The target is a four-helix bundle protein, a compact fold whose helices lie side by side. The sequence shown may be one domain of it.

Target sequence: MAETELQVILKSMELAEHTLRLTSNCNHYPKKYRFSLVDKMQNKCLGIYESLMEANRTDIRNYKRDRLELQTKAITYCDEMLFYIELSMKLNIINTKSMEYWSKMVKDIKHMAIAWRKKDKDR

The binder is a nanobody, a single antibody domain that usually meets its target through three loops, CDR1, CDR2 and CDR3. Numbering runs straight along each chain as shown, not by an antibody scheme.

Starting design: EVQLVESGGGLVQPGGSLRLSCAASGGLLAVGTVGWFRQAPGKEREFVAAIAPILGLIAYADSVKGRFTISADNSKNTAYLQMNSLKPEDTAVYYCAKIRGSLASDWGQGTLVTVSS

The predicted pose of the binder on its target:
């Protein structure tokens, strides 16, 4: 595993743990959002990790297209997650500082996944 | 404040097994993601495996996939590294650490693993 692939997977693990801690706290996320916004956010951050892990395990020589699709799926989930984080701030669930920190985690993963996909595409 | 303490290192023949432990005095869930790293003589410290203890999310270095298994027992506040099919190339001091982003911190003192005939 190249250093970049390892780092993006580790960051996605950290994102998933951070998201679970924040969205499971009823003092922050009201119960009325549990089966809508919270459920979507938790599923998307886990989907980022799962897609990246599966991409890393997908042989580039024989399954290049499948590997690139998994990387694209992770990138798409990052964009969706950024939307949900911003929505959380607009609904006054989190403050601007929390939104910025959380969004930076996602943006870092997105940037790394785009770079990884570009590298694999050129192979 | 969390302190990480490694144990379980030793001398083992090629093909043998060892289980390393990383005890978290302040609680494993409080640590977050815990990783194992190793440093062979004359080489840079390298990543081996990591586990995020709430969800059990796992990552491995390619050199150990299929041979090493990381796990966590939250009731014992301990992360484990089961090392099977050991090779002389696995000889190193093994450290556990807290992983946050790209940074590893709160390193333990390390435990020596020697794989030799």
């Amino acid at each position: 595993m190249a250093e970049t692939e390892l780092q993006v997977i580790l960051k996605s693990m950290e994102l998933a743990e951070h998201t679970l801690r924040l969205t499971s706290n009823c003092n922050h996320y009201p119960k009325k959002y549990r089966f809508s916004l919270v459920d979507k956010m938790q599923n998307k951050c886990l989907g980022i990790y799962e897609s990246l892990m599966e991409a890393n395990r997908t042989d580039i020589r024989n399954y290049k297209r499948d590997r690139l699709e998994l990387q694209t799926k992770a990138i798409t989930y990052c964009d969706e997650m950024l939307f949900y984080i911003e929505l959380s701030m607009k609904l006054n669930i989190i403050n601007t500082k929390s939104m910025e920190y959380w969004s930076k985690m996602v943006k870092d993963i997105k940037h790394m996944a785009i770079a990884w996909r570009k590298k694999d595409k050129d192979r | 404040e969390v302190q990480l303490v490694e144990s379980g290192g030793g001398l083992v023949q090629p093909g043998g097994s060892l289980r390393l432990s990383c005890a978290a005095s302040g609680g494993l869930l409080a640590v977050g993601t815990v990783g194992w790293f190793r440093q062979a003589p004359g080489k840079e410290r390298e990543f081996v495996a990591a586990i995020a203890p709430i969800l059990g999310l796992i990552a491995y270095a390619d050199s150990v996939k299929g041979r090493f298994t990381i796990s966590a027992d939250n009731s014992k506040n301990t992360a484990y590294l089961q090392m099977n099919s050991l090779k002389p190339e696995d000889t190193a001091v093994y450290y556990c650490a807290k992983i946050r982003g790209s940074l590893a911190s709160d390193w333990g003192q390390g435990t020596l693993v020697t794989v030799s005939s």

The site lies mostly along the target's first helix. Leu6, Leu10, Met13, Ala16 and Leu20 give it a greasy stripe, Glu14, Glu17 and Arg21 add charge, and Tyr49 comes from further along the chain. In the starting design, the binder's CDR2 does most of the work: Ala52, Ile54, Leu55 and Leu57 cover nonpolar surface, while the backbones of Ile54, Leu55 and Ile58 hydrogen-bond to the target's Glu17 and Tyr49. CDR1 and CDR3 add backbone hydrogen bonds from Leu29 to Arg21 and from Gly101 to Glu14.

Structures and outcomes here are computed, not measured: each effect rests on how a structure prediction model rates the interface. Each step changes the best design so far, called the reference.

## Step 1: A50L/A59L

Both changes enlarge an alanine in the binder's CDR2, and the pair is expected to hurt. The starting design remains the reference. There, Ala50 lightly meets the target's Leu10 and Met13, and Ala59 lightly meets Ile9, Leu10 and Met13. With two leucines, the model no longer places the binder with confidence, so no new contacts can be read. Perhaps the added bulk is too much for this close-fitting spot, but the pair cannot show which leucine matters more.

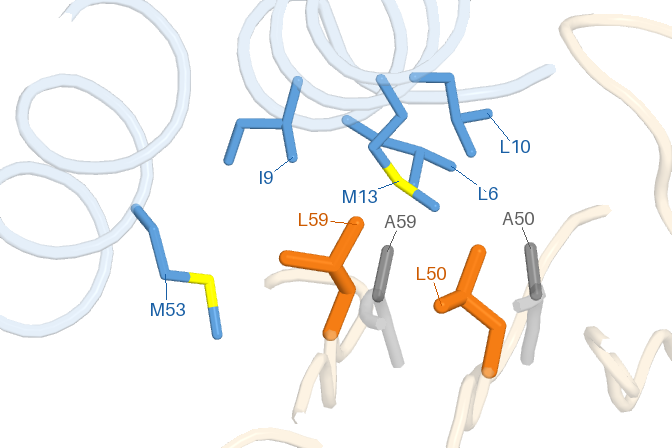
Close-up of A50L/A59L near the target's Leu6, Ile9, Leu10, Met13 and Met53, with the old side chains gray, the new ones orange and the target's residues blue. Only one of the repeated predictions is pictured each time, with dashes for its possible hydrogen bonds; the text counts only contacts that most of the models share.

## Step 2: A50M/L57F

Here Ala50 becomes methionine and Leu57, also in CDR2, becomes phenylalanine. This too is expected to hurt, and the reference stays. Leu57 starts out resting against the target's Met13 and Tyr49, while Ala50 has only slight contact with Leu10 and Met13. The changed complex has no dependable predicted arrangement. Both new side chains are nonpolar, so greasiness is not what is missing; size or shape may be the trouble.

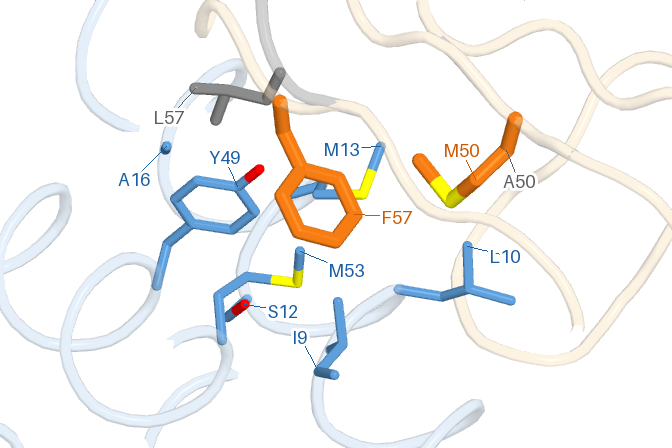
A50M/L57F laid onto the earlier design's pose, with the target's Leu10, Met13 and Tyr49 among the residues drawn.

## Step 3: L29T/S102Y

One change is in CDR1, Leu29 to threonine, and the other in CDR3, Ser102 to tyrosine. Together they are expected to hurt, so the reference is unchanged. Leu29 holds the target's Arg21 through its backbone, and Ser102 brushes Gln7 and Lys11. Neither contact can be traced in the variant, whose placement is uncertain. Threonine still has a backbone able to hydrogen-bond, so the old contacts do not explain the result.

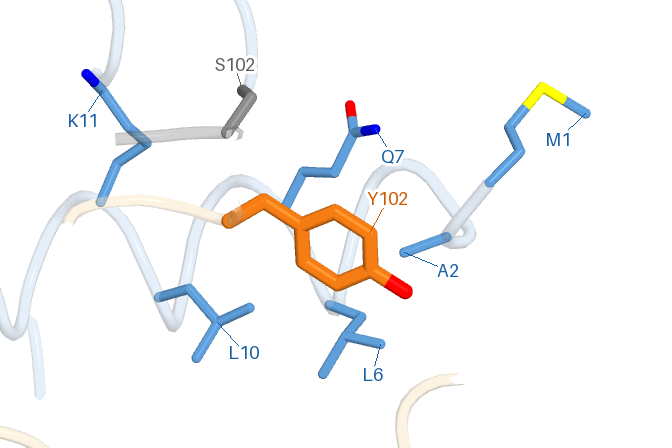
Close-up of S102Y near the target's Leu6, Gln7, Leu10 and Lys11.

## Step 4: P53L/G101S

Pro53 in CDR2 becomes leucine, and Gly101 in CDR3 becomes serine. The prediction is again unfavorable: the pair is expected to hurt, and the reference holds. Pro53 only grazes the target's Glu17, whereas Gly101 makes a backbone hydrogen bond to Glu14. Once both are changed, the model is unsure how the partners meet. Glycine is the most flexible residue, so losing it may disturb the loop, though P53L could equally be responsible.

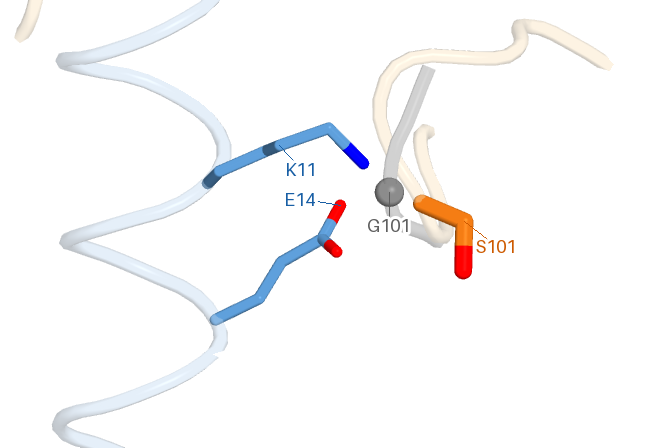
Close-up of G101S beside the target's Lys11 and Glu14.

## Step 5: L57Y/S102H

Leu57 is changed again, now to tyrosine, alongside Ser102 to histidine. The combination is expected to hurt, and the reference is kept. In it, Leu57 covers part of the target's Met13 and Tyr49, and Ser102 sits lightly by Gln7 and Lys11. The variant offers no trustworthy pose to compare. Tyrosine is bulkier than leucine and carries a polar hydroxyl, which may suit this greasy pocket less well, but the histidine's share is unknown.

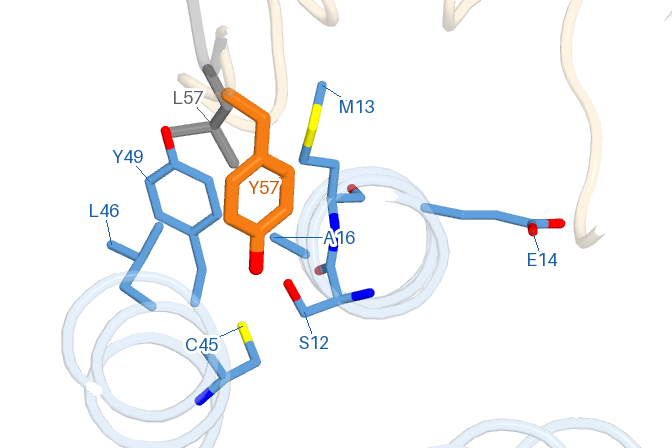
L57Y laid onto the earlier design's pose, with the target's Met13, Leu46 and Tyr49 among the residues drawn.

## Step 6: G32A/L57P

Gly32 in CDR1 becomes alanine and Leu57 becomes proline. Expected to hurt, this pair also leaves the reference where it was. Gly32 has a faint contact with the target's Arg21; Leu57 has the firmer one, with Met13 and Tyr49. No reliable arrangement emerges after the changes. Proline is rigid and reaches less far than leucine, a plausible reason for trouble in CDR2, though G32A is not ruled out.

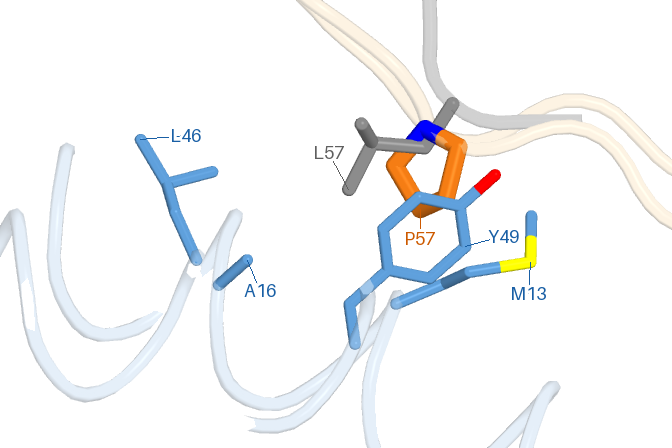
L57P laid onto the earlier design's pose, beside the target's Met13, Ala16, Leu46 and Tyr49.

## Step 7: I54L/A59V

Two CDR2 changes come together: Ile54 to leucine and Ala59 to valine. They are expected to help a great deal, and this design becomes the reference. Leu54 keeps everything Ile54 had, namely a backbone hydrogen bond to the target's Glu17 and contact with Glu17, Leu20 and Arg21. Position 59 gains much more: where alanine lightly met Ile9, Leu10 and Met13, valine lies firmly against Met1, Leu6, Ile9, Leu10, Met13 and Met53. Phe47 in the framework gives up its contact with Leu10. Valine's extra nonpolar surface probably suits this greasy patch, though I54L is not tested apart from it.

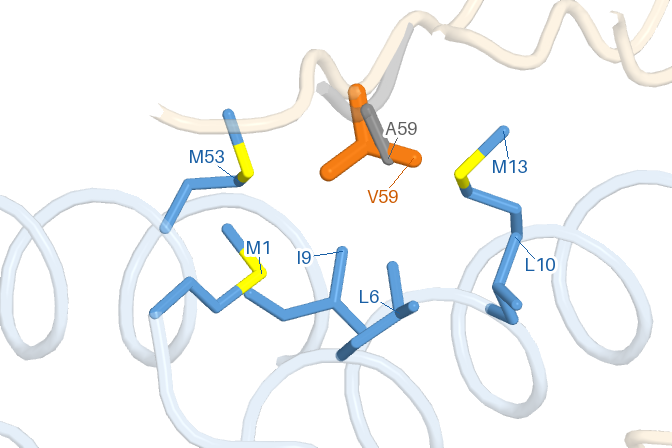
Close-up of A59V among the target's Met1, Leu6, Ile9, Leu10, Met13 and Met53.

## Step 8: L55K/G56R

Leu55 becomes lysine and its CDR2 neighbor Gly56 becomes arginine. This is expected to hurt badly, so the step 7 design remains the reference. There, Leu55 sits against the target's Ala16, Glu17 and Leu20 and hydrogen-bonds to Glu17 through its backbone; Gly56 only skims Glu17. With two positive charges added, the predicted placement is no longer dependable. Glu17 could attract them, yet lysine is a poor match for Ala16 and Leu20, which may be the larger cost.

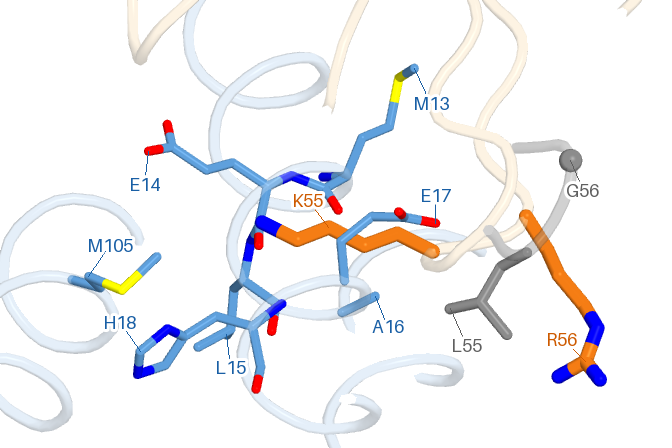
L55K/G56R laid onto the earlier design's pose, with the target's Ala16 and Glu17 among the residues drawn.

## Step 9: A52R/R100K

Ala52 in CDR2 becomes arginine, while Arg100 in CDR3 becomes lysine. The pair is expected to hurt badly, and the reference does not move. Arg52 does gain contacts: Ala52 touches the target's Met13 and Glu17, and arginine adds Glu14 and a salt bridge with Glu17. Lys100 keeps a light touch on Glu14 but loses the one on Tyr101. Elsewhere, the backbone hydrogen bonds from Leu29 to Arg21 and from Leu54 to Glu17 disappear, as does Leu54's contact with Leu20. The new salt bridge apparently does not make up for these losses.

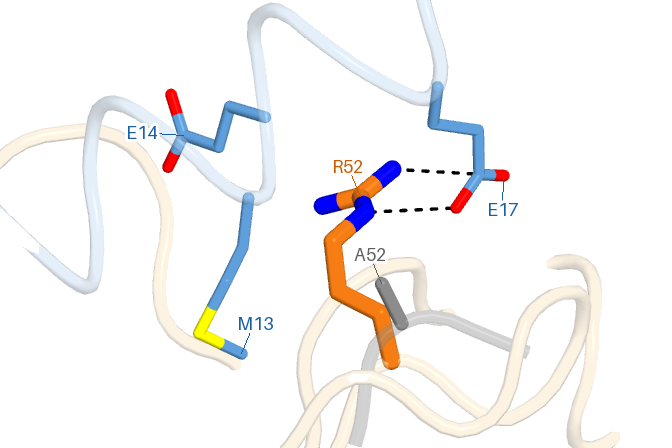
Close-up of A52R near the target's Met13, Glu14 and Glu17.

## Step 10: V59A/R100E

Val59 returns to alanine, and Arg100 becomes glutamate, reversing its charge. Expected to hurt badly, the pair leaves the reference as it is. Alanine keeps only light contact with the target's Leu6, Ile9, Leu10 and Met13, and loses Met1 and Met53. Glu100 now sits close to Glu14, where like charges should repel. Framework residue Asp62 also loses its side-chain hydrogen bond to the backbone of Met1, and Leu54 its contact with Arg21, while Phe47 regains Leu10. The two changes cannot be weighed separately.

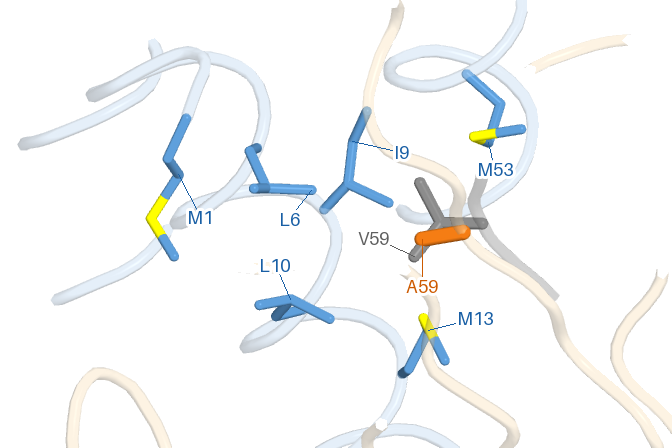
Close-up of V59A, with the target's Met1, Leu6, Ile9, Leu10, Met13 and Met53.

## Step 11: L29V/S102T

Leu29 in CDR1 becomes valine and Ser102 in CDR3 becomes threonine. Neither help nor harm is expected: the prediction is about level, and the reference is kept. Val29 retains the backbone hydrogen bond to the target's Arg21. At 102, serine's hydrogen bond to Gln7 gives way to threonine simply resting against the same residue. Both replacements are close in character to the originals, which fits so small an effect.

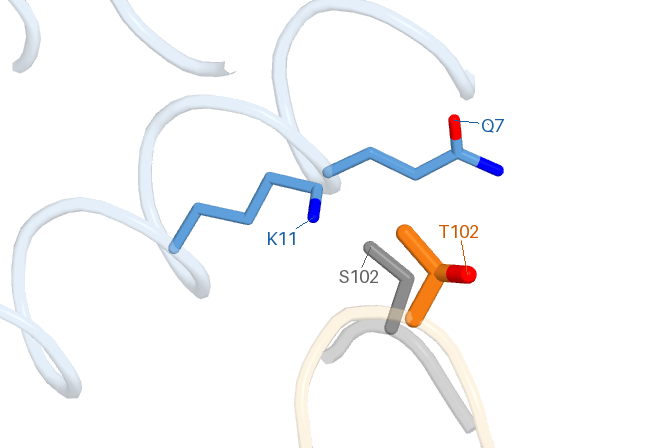
Close-up of S102T near the target's Gln7 and Lys11.

## Step 12: A30S/A52L

Ala30 in CDR1 becomes serine, and Ala52 in CDR2 becomes leucine. The pair is expected to help, and it becomes the new reference. Position 30 has no steady contact with the target before or after. Leu52 meets the same residues as Ala52, Met13 and Glu17, but offers them a larger nonpolar side chain, which may cover Met13 better. There is a price: Leu54 and Leu55 lose their backbone hydrogen bonds to Glu17, and Leu54 no longer touches it. The contacts therefore explain the gain only in part.

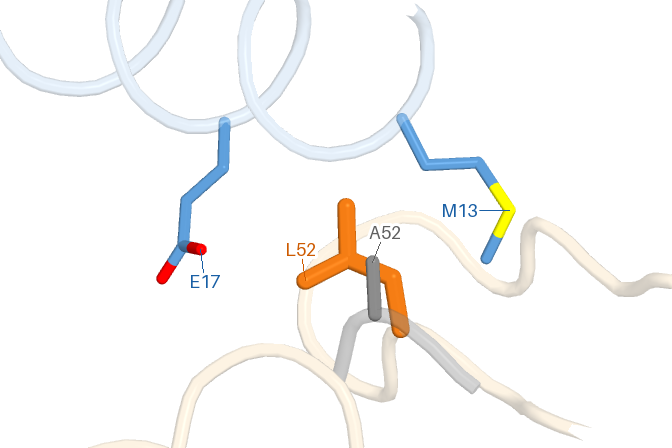
Close-up of A52L beside the target's Met13 and Glu17.

## Step 13: L52N/V59A

The new Leu52 becomes asparagine, and Val59 becomes alanine. This is expected to hurt badly, so the step 12 design stays the reference. Asn52 gains a hydrogen bond to the target's Glu17 and still touches it, but loses Met13. Ala59 gives up Met1 and Met53, keeping faint contact with Leu6, Ile9, Leu10 and Met13. Both changes remove nonpolar surface from a greasy area, a likely reason for the drop, though their shares are unknown.

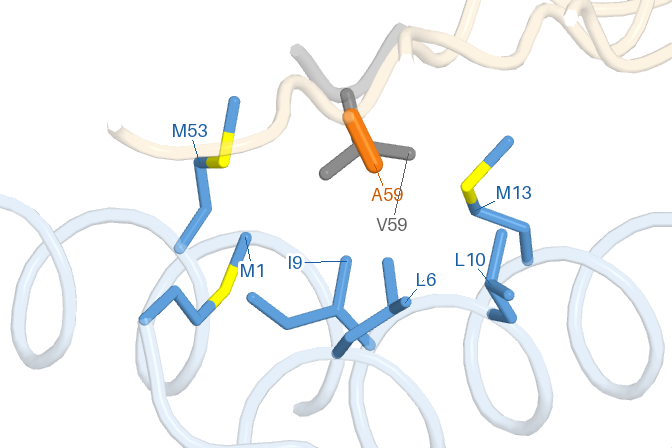
Close-up of V59A in the step 13 variant, with the target's Met1, Leu6, Ile9, Leu10, Met13 and Met53.

## Step 14: L52M/I99S

Leu52 becomes methionine, and Ile99 in CDR3 becomes serine. A large harm is expected, and the reference stands. In it, Leu52 covers Met13 and Glu17 of the target, and Ile99 rests on Leu10. The variant cannot be placed confidently, so the fate of these contacts is unclear. Methionine is still nonpolar, whereas serine is small and polar and poorly matched to Leu10; that makes I99S a reasonable suspect, not a proven one.

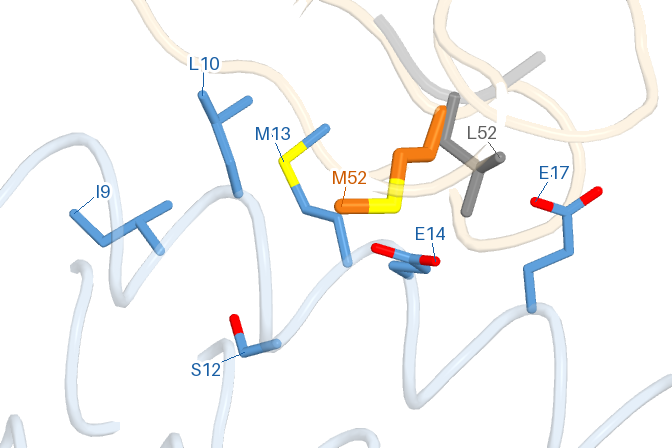
L52M laid onto the earlier design's pose, with the target's Leu10, Met13 and Glu17 among the residues drawn.

## Step 15: I99M/G101I

Both changes are in CDR3: Ile99 to methionine and Gly101 to isoleucine. They are expected to hurt badly, and the reference is retained. Met99 has only a loose hold on the target's Leu10, where Ile99 sits firmly. Ile101 loses glycine's backbone hydrogen bond to Glu14 and leans on Lys11 and Glu14 instead. A bulky nonpolar side chain gains little from two charged neighbors, which may be part of the problem.

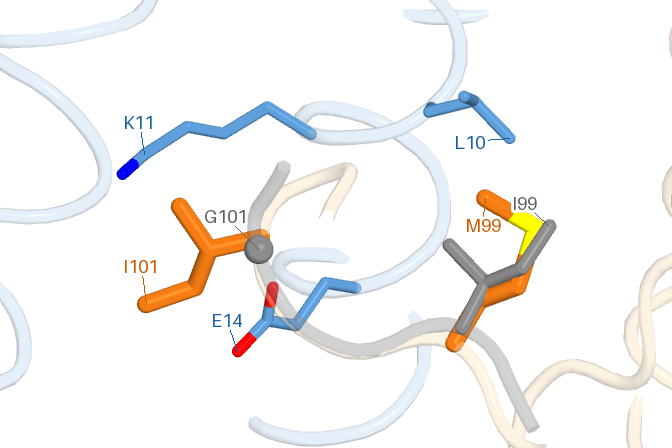
Close-up of I99M/G101I near the target's Leu10, Lys11 and Glu14.

## Step 16: V59A/R100E

This pair appeared in step 10 and is now made in the step 12 design. Again it is expected to hurt badly, and the reference remains. Val59's firm contacts with the target's Met1, Leu6, Ile9, Met13 and Met53 shrink to light ones, with Met1 and Met53 lost. Arg100 has a salt bridge with Glu14 here; glutamate cannot form one and only grazes that residue. Asp62 loses its hydrogen bond to the backbone of Met1 and Ile99 its hold on Leu10, while Phe47 gains Leu10. Lost charge pairing and lost nonpolar cover both fit the result.

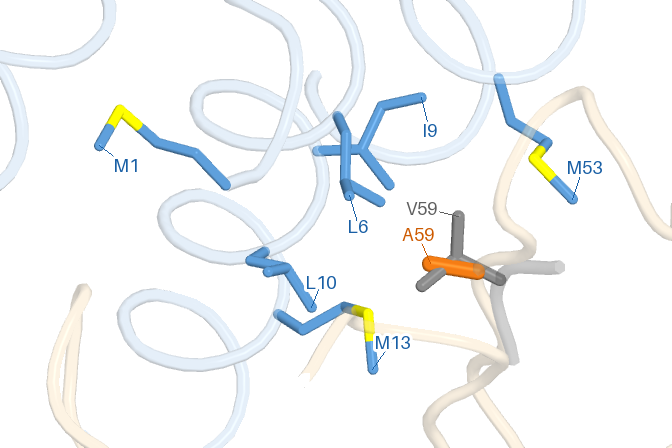
Close-up of V59A in the step 16 variant, near the target's Met1, Leu6, Ile9, Leu10, Met13 and Met53.

## What this target wants from a binder

The best design overall is the one from step 12, which carries A30S/A52L/I54L/A59V and is expected to be far better than the start.

Final design: EVQLVESGGGLVQPGGSLRLSCAASGGLLSVGTVGWFRQAPGKEREFVAAILPLLGLIVYADSVKGRFTISADNSKNTAYLQMNSLKPEDTAVYYCAKIRGSLASDWGQGTLVTVSS

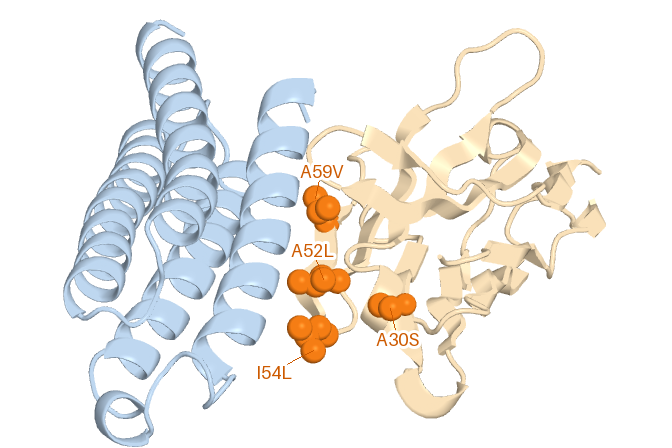
The whole final complex, target pale blue and binder pale orange, with the side chains that differ from the start shown as orange spheres.

The predictions favor a greasy CDR2 laid along the target's first helix. Position 59 wants a mid-sized nonpolar side chain: valine reaches Met1, Leu6, Ile9, Met13 and Met53, and every return to alanine is expected to hurt badly, though always beside another change. Leucine suits 52, against Met13, better than the polar or charged residues tried. Leucines at 55 and 57 also look worth keeping, since each replacement is expected to hurt, again in company.

In CDR3, the predictions favor isoleucine at 99 against Leu10, arginine at 100 facing Glu14, and glycine at 101, whose backbone bonds to Glu14. Position 102 seems to accept serine or threonine. At 29 the backbone makes the contact, and leucine or valine serves.

What to avoid, as far as paired changes can tell: positive charge at 52 or 55, negative charge at 100, and larger side chains at 50. A new hydrogen bond or salt bridge to Glu17 does not appear to repay lost nonpolar cover.